Engineer: The target is the control of competence regulator ComK, YlbF/YmcA, from Bacillota: MDINKKALELANSIKSSDEFKLMKKSKSQLDKNKNLKRQLDNYIDKKNKLYSNNRIEDASSKLVELNKEYQEFFNLPLVSSYMKSTRDFNNLMEKVYKSIEKELLK

The starting nanobody, numbered sequentially along the chain, is: QVQLQESGGGLVQTGGSLRLSCKASGRTFGIGHMAWSRQAPGKQREFVASINLIFGSTYYSGSVKGRFTVSRDNAKETVYLQMNDLKPEDSAVYYCAASFRYGPFLTLEEFDYWGRGTQVTVSS

Co-folded model of the target and the binder:
């Protein structure tokens, strides 16, 4: 039968999951808040510059300091919700991959 | 394995425009983000732009914001970088990258798959 059709069905199931829906809702709400969006963009820019301007070992220690600078930002409810929902979705995807791998390796 | 193929580079005059393409092939299921970076001779690789493939959200480095636009066509498994108002300092090899992570704060270090690059040269 058509393996591509089954892959589409799996993708639709993933998109229907609570994990995907909450991540999407959290991201949309965060992006609509101009102040939070700007702070997120600033954090991402600073983080990318750390890895562009430094050796990897030095960038890791400087990342700790950057994360301390943004600790209050990360604790904001909307940001925290997006971070948690993204982690939950990553865990869902890992389970999907592991299930497929387990069955293929039997 | 996912494979990334950039195209659309070339020579353009200051103020001109180019559109880069990056086609993903092979095992593309689960790619969460794609990004563009660039590297000029004697300089380190620099983040240019990224796109979250689930939400379509985009992010730009300060040096290109307002001039470059990243977009996607999920059906073609292709990401584009529209580069307008090009300057000599934009000259570089442009690389496409992909990550199977879904966020929230990805940097180039979290991109495991890279294309071979396409040269962009902006003459004065």
């Amino acid at each position: 039968m058509d393996i591509n059709k089954k892959a589409l069905e799996l993708a639709n199931s993933i998109k229907s999951s609570d994990e995907f829906k909450l991540m999407k809702k959290s991201k949309s709400q965060l992006d609509k808040n101009k102040n939070l969006k700007r702070q997120l963009d600033n954090y991402i820019d600073k983080k990318n510059k750390l890895y562009s301007n430094n050796r990897i070992e030095d960038a890791s220690s400087k990342l700790v300091e950057l994360n301390k600078e943004y600790q209050e930002f990360f604790n904001l409810p909307l940001v925290s919700s997006y971070m948690k929902s993204t982690r939950d979705f990553n865990n869902l995807m890992e389970k999907v991959y592991k299930s497929i791998e387990k069955e293929l390796l039997k | 394995q996912v494979q990334l193929q950039e195209s659309g580079g070339g020579l353009v005059q200051t103020g001109g425009s180019l559109r880069l393409s990056c086609k993903a092939s092979g095992r593309t299921f689960g790619i969460g983000h794609m990004a563009w970076s660039r590297q000029a001779p004697g300089k380190q690789r620099e983040f240019v732009a990224s796109i979250n493939l689930i939400f379509g959200s985009t992010y730009y480095s300060g040096s290109v914001k307002g001039r470059f636009t990243v977009s996607r066509d999920n059906a073609k498994e292709t990401v584009y970088l529209q580069m307008n108002d090009l300057k000599p300092e934009d000259s570089a090899v442009y690389y496409c990258a992909a990550s199977f992570r879904y966020g929230p704060f990805l940097t180039l270090e979290e991109f495991d798959y890279w294309g071979r690059g396409t040269q962009v040269t902006v003459s004065s």

Analyst: Every structure and outcome here is a computed prediction, untested by experiment.

Engineer: E109->K in the binder's CDR3 would impair recognition of the target. True?

Analyst: Not true; predicted recognition stays steady. Both glutamate and lysine rest against the target's Y51, so charge seems unimportant here. The starting design remains the running best.

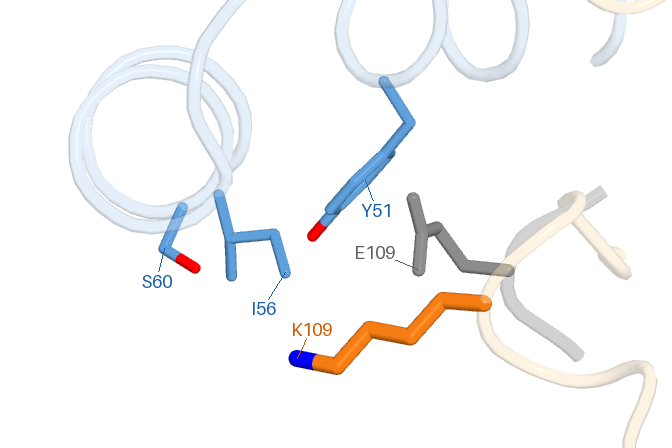
E109->K near Y51, I56 and S60, with the old side chain gray, the new one orange and target residues blue. Here and below, any dashes link polar atoms that lie close in one sampled model; only those that persist from model to model count as bonds in the text.

Engineer: The mutant with T107->G and E109->G, both in CDR3, binds better than the running best. Agree or disagree?

Analyst: Agree, it is predicted to bind better, and both replacements carry forward. T107 packs against the target's K47 and N48, and E109 against Y51, whereas the glycines only graze them. Contacts don't explain the gain, though glycine's flexibility may help the loop settle against the helix.

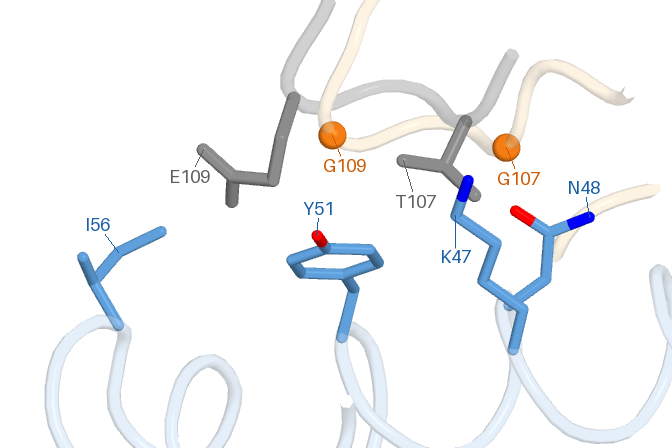
T107->G and E109->G beside the target's K47, N48, Y51 and I56.

Engineer: Say what E110->D in CDR3 does to the interaction.

Analyst: Nothing notable; the modelled interaction holds. Aspartate is shorter but still forms the salt bridge to the target's K47. The running best keeps E110.

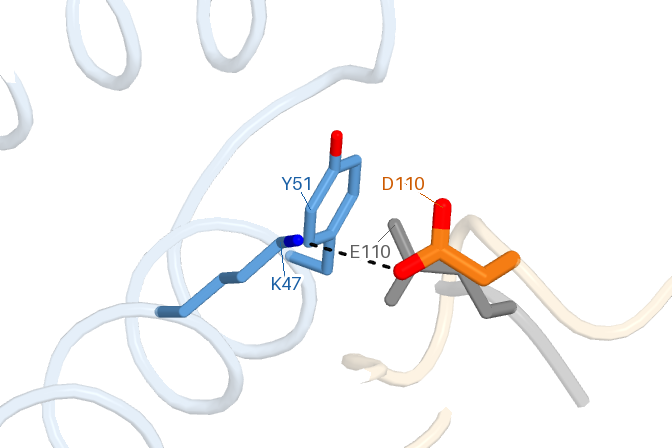
E110->D with the target's K47 and Y51.

Engineer: Would L106->G with G109->L, in CDR3, make a stronger or a weaker candidate?

Analyst: Weaker, the prediction says, so neither stays. L106 only brushes the target's I44 and K47, and L109 adds little against Y51 and I56. G106 gains a backbone hydrogen bond to K47, but the binder's F105 loses its own, and P104 leaves the target's T86 for I44. The loop seems to reseat less favorably.

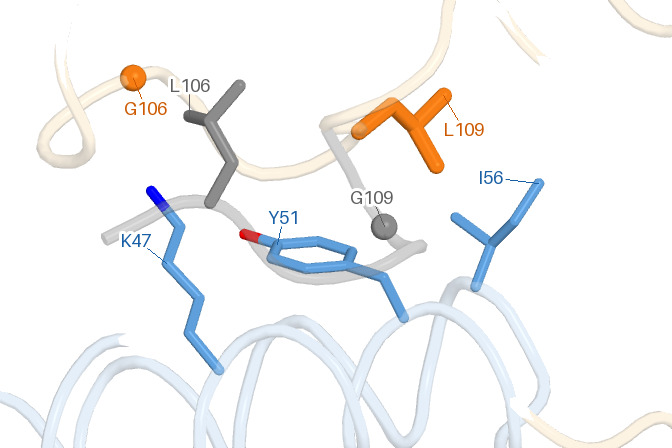
L106->G and G109->L near the target's K47, Y51 and I56, with the old binder overlaid on the new pose.

Engineer: Would I54->L in CDR2 with F100->R in CDR3 be a gain or a loss?

Analyst: Neither one, as computed, and the running best stands. Leucine covers the target's F20 as isoleucine does, a like-for-like hydrophobic swap. F100 has no lasting target contact, and arginine just skims the target's N90.

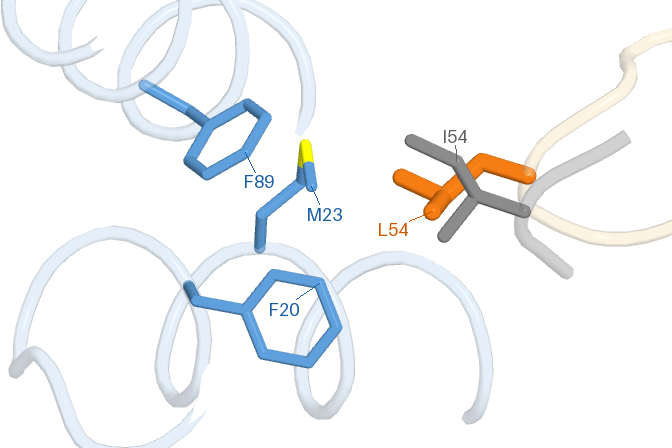
I54->L beside the target's F20, M23 and F89.

Engineer: Is binding lost with L108->I in CDR3?

Analyst: No, it's predicted to be preserved. The hydrogen bond to the target's N48 comes from the backbone and survives the replacement. Isoleucine adds packing on the target's Y51 without clear benefit, so L108 stays.

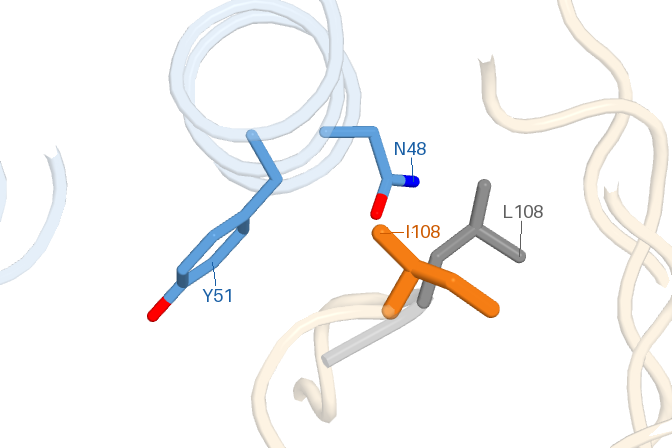
L108->I with the target's N48 and Y51.

Engineer: Y59->W in CDR2 with Y102->R in CDR3 would impair recognition. True?

Analyst: True, predicted recognition is badly impaired, and both are dropped. Y59 hydrogen-bonds to the target's K27 and lies against L40 and I44, while Y102 covers its F89, N90 and M93. The mutant has no reliable docked structure. Tryptophan's bulk or arginine's charge on a largely hydrophobic patch could be responsible.

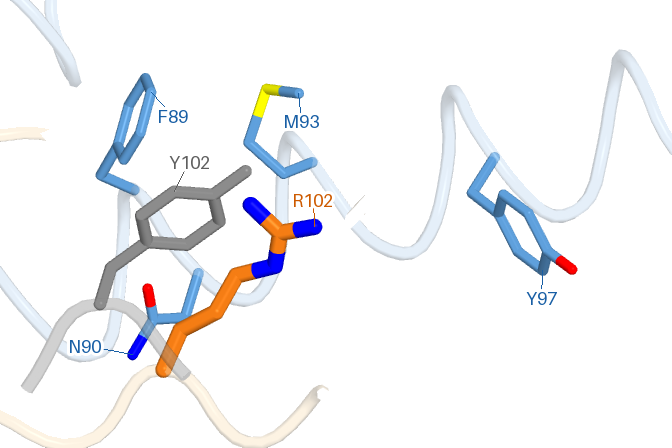
Y102->R with the target's F89, N90, M93 and Y97.

Engineer: The P104->D mutant, in CDR3, binds better than the running best. Agree or disagree?

Analyst: Agree, it is expected to bind better and becomes the running best. Proline packs against the target's Y82, M83 and T86. Aspartate keeps the Y82 contact, hydrogen-bonds to it and forms a salt bridge with the target's K27. A carboxylate appears to suit a site flanked by a lysine and a tyrosine.

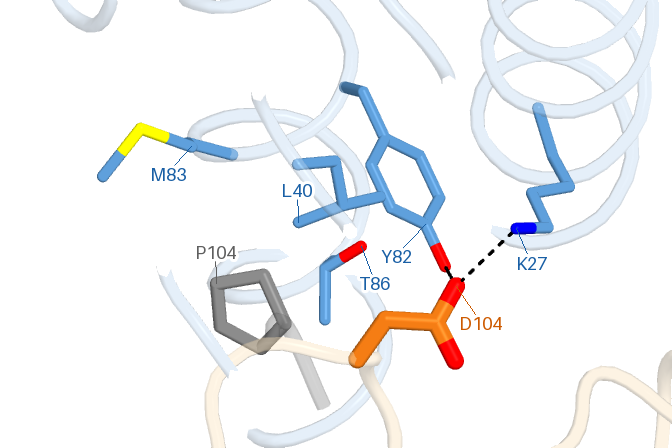
P104->D among the target's K27, L40, Y82, M83 and T86.

Engineer: Say what G107->K with G109->A does to the interaction.

Analyst: It loosens the modelled interaction sharply, so both glycines stay. Like glycine, K107 only grazes the target's K47 and Y51, while A109 loses even light contact. The binder's L108 also loses its hydrogen bond to the target's N48, and E110 its salt bridge to K47. Added side chains may distort the loop, and a lysine beside the target's K47 may be repelled.

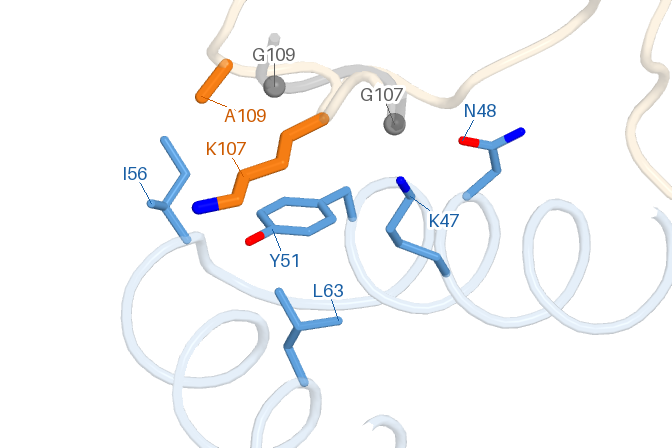
G107->K and G109->A near the target's K47, N48, Y51, I56 and L63.

Engineer: Would S57->R in CDR2 with E110->D make a stronger or a weaker candidate?

Analyst: Much weaker by prediction, and neither is kept. S57 hydrogen-bonds to the target's K27. Arginine forms salt bridges with the target's D31 and D41, but brings positive charge close to K27 and K37. D110 retains its bridge to the target's K47 and is neutral alone in an earlier mutant, so arginine is the likelier cause.

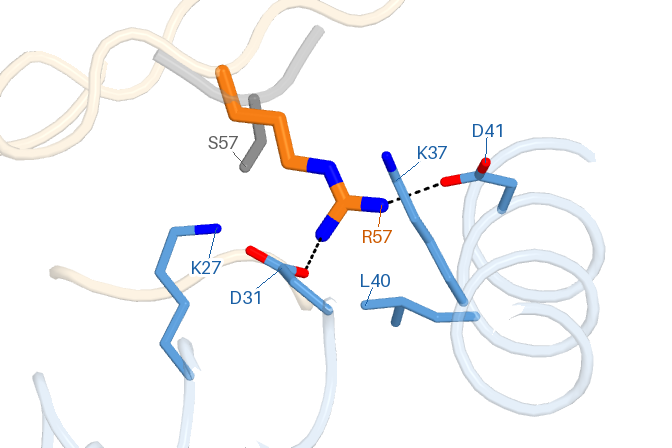
S57->R among the target's K27, D31, K37, L40 and D41.

Engineer: Would F105->R with L106->A, in CDR3, be a gain or a loss?

Analyst: A predicted loss, so the running best is unchanged. F105 nestles among the target's L40, Y43, F74, Y82 and M83, with a backbone hydrogen bond to K47. Arginine holds no stable contact, probably because this hydrophobic pocket disfavors charge. Position 106 touches the target lightly as either leucine or alanine.

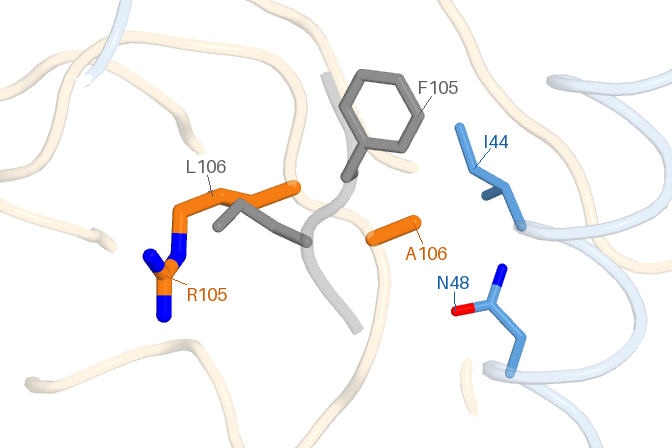
F105->R and L106->A near the target's I44 and N48, with the old binder overlaid on the new pose.

Engineer: Is binding lost with S57->T and Y102->R?

Analyst: Yes, predicted binding declines steeply, and both are discarded. S57 bonds to the target's K27, and Y102 covers F89, N90 and M93, with a backbone hydrogen bond to N90. Again no trustworthy pose emerges. Arginine at 102 is common to both such mutants, which casts suspicion on it without isolating it.

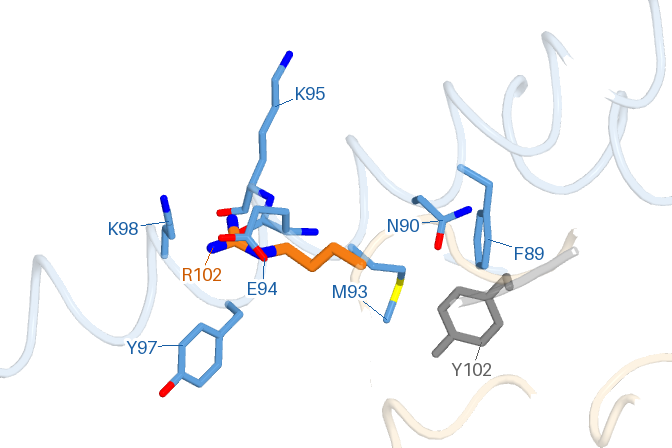
Y102->R near the target's F89, N90, M93 and Y97, with the mutant overlaid on the earlier pose.

Engineer: F55->W in CDR2 with R101->W in CDR3 would impair recognition. True?

Analyst: Not true; predicted recognition improves, and both join the running best. W55 keeps phenylalanine's packing on the target's M23, K24 and K27, and adds a hydrogen bond to Y82, which an indole NH makes possible. R101 scarcely reaches the target's N90, whereas W101 spreads over T86, R87 and N90. Either could help. The pose also shifts: the binder's Y59 gains a hydrogen bond to the target's D41, while S57 loses K27 and F105 leaves L40 and Y43.

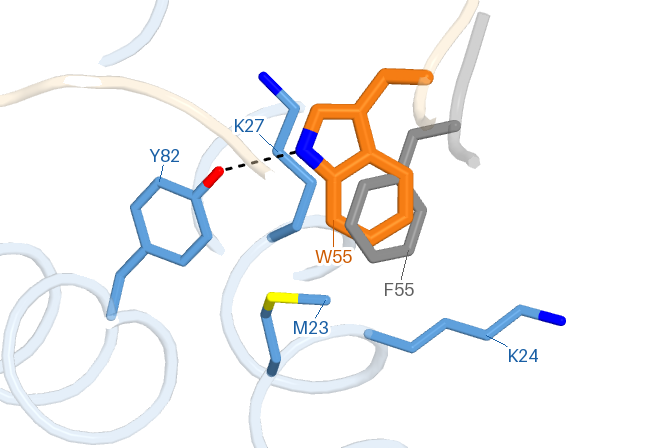
F55->W with the target's M23, K24, K27 and Y82.

Engineer: The Y102->T mutant binds better than the running best. Agree or disagree?

Analyst: Disagree; it is predicted to bind far worse, so tyrosine stays. Threonine still touches the target's F89 and N90, even adding a hydrogen bond to N90, but it no longer reaches M93 and the pose moves. This single replacement suggests that the ring's hydrophobic coverage outweighs an extra polar bond.

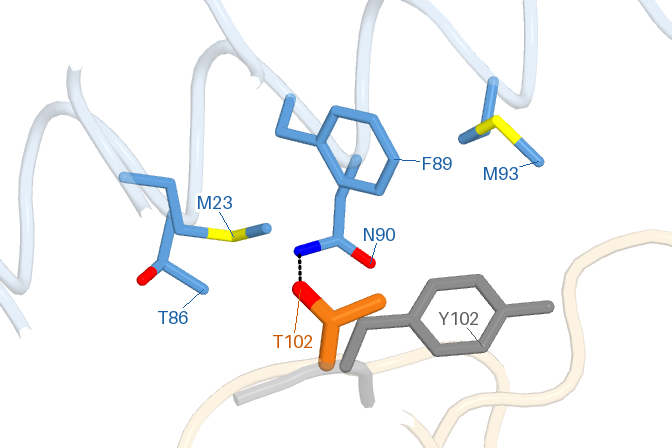
Y102->T beside the target's M23, T86, F89, N90 and M93.

Engineer: Say what G107->I with G109->V does to the interaction.

Analyst: It greatly loosens the computed interaction, and neither carries forward. In the running best, G107 makes backbone hydrogen bonds to the target's Y43 and K47, and G109 to Y51. The mutant loses all of these, along with the binder's F111 packing on Y51. Branched side chains probably prevent such a close backbone approach.

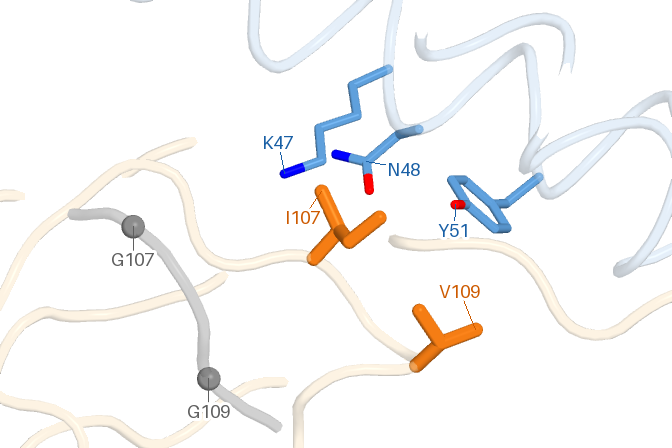
G107->I and G109->V near the target's K47, N48 and Y51, with the old binder overlaid on the new pose.

Engineer: Would Y59->F with G109->L make a stronger or a weaker candidate?

Analyst: Far weaker, it seems from the model, so the running best stands. F59 still lies against the target's D41 and I44 but lacks the hydroxyl that bonds to D41. L109 keeps the backbone bond to the target's Y51 and adds packing on K47 and Y51, yet the binder's L106 comes away from the target's L40. The missing hydroxyl, a disturbed loop or both could be to blame.

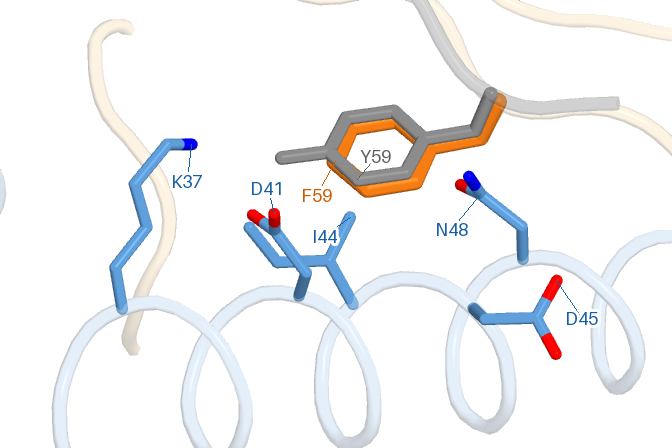
Y59->F beside the target's K37, D41, I44, D45 and N48.

Engineer: Would W101->Q with D104->A be a gain or a loss?

Analyst: A large predicted loss, and neither is adopted. Glutamine trades tryptophan's broad contact with the target's T86, R87 and N90 for a light touch on N90. Alanine gives up the salt bridge to the target's K27 and the hydrogen bonds to Y82. The pose shifts too, and the two replacements' shares can't be separated.

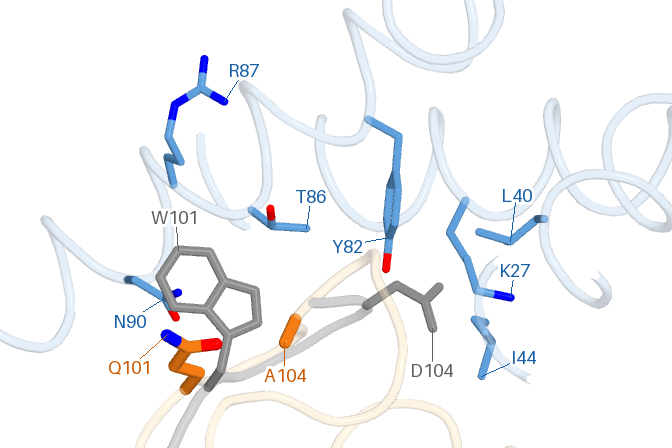
W101->Q and D104->A near the target's K27, Y82, T86, R87 and N90.

Engineer: Which design comes out best overall?

Analyst: The one with F55->W, R101->W, P104->D, T107->G and E109->G. It has a confidently modelled interface and is predicted to bind far better than the start. Its sequence is: QVQLQESGGGLVQTGGSLRLSCKASGRTFGIGHMAWSRQAPGKQREFVASINLIWGSTYYSGSVKGRFTVSRDNAKETVYLQMNDLKPEDSAVYYCAASFWYGDFLGLGEFDYWGRGTQVTVSS

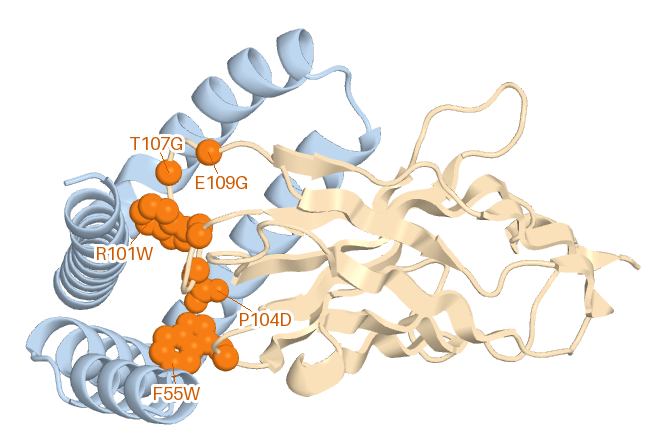
The final complex, with the target pale blue, the binder pale orange and the changed side chains as orange spheres.

Engineer: What does this target want from a binder?

Analyst: The predictions favor aromatic cover on its helices and well-placed polar partners. The clearest cases are tyrosine at binder position 102, over the target's F89, N90 and M93, and aspartate at 104, facing K27 and Y82. Tryptophans at 55 and 101 are favored as a pair, as are glycines at 107 and 109, whose backbones bond to the target's Y43, K47 and Y51. Y59 offers a hydroxyl to the target's D41. Binder positions 105 and 106 seem best kept hydrophobic, with L106 lying against the target's L40, Y43, Y82 and M83 in the final pose.

Conservative replacements at binder positions 54, 108 and 110 appear tolerated. The predictions disfavor shrinking Y102 and, on evidence from paired replacements, arginine at 57, 102 or 105, restoring side chains to the two glycines, and removing the ring at 101 or the charge at 104.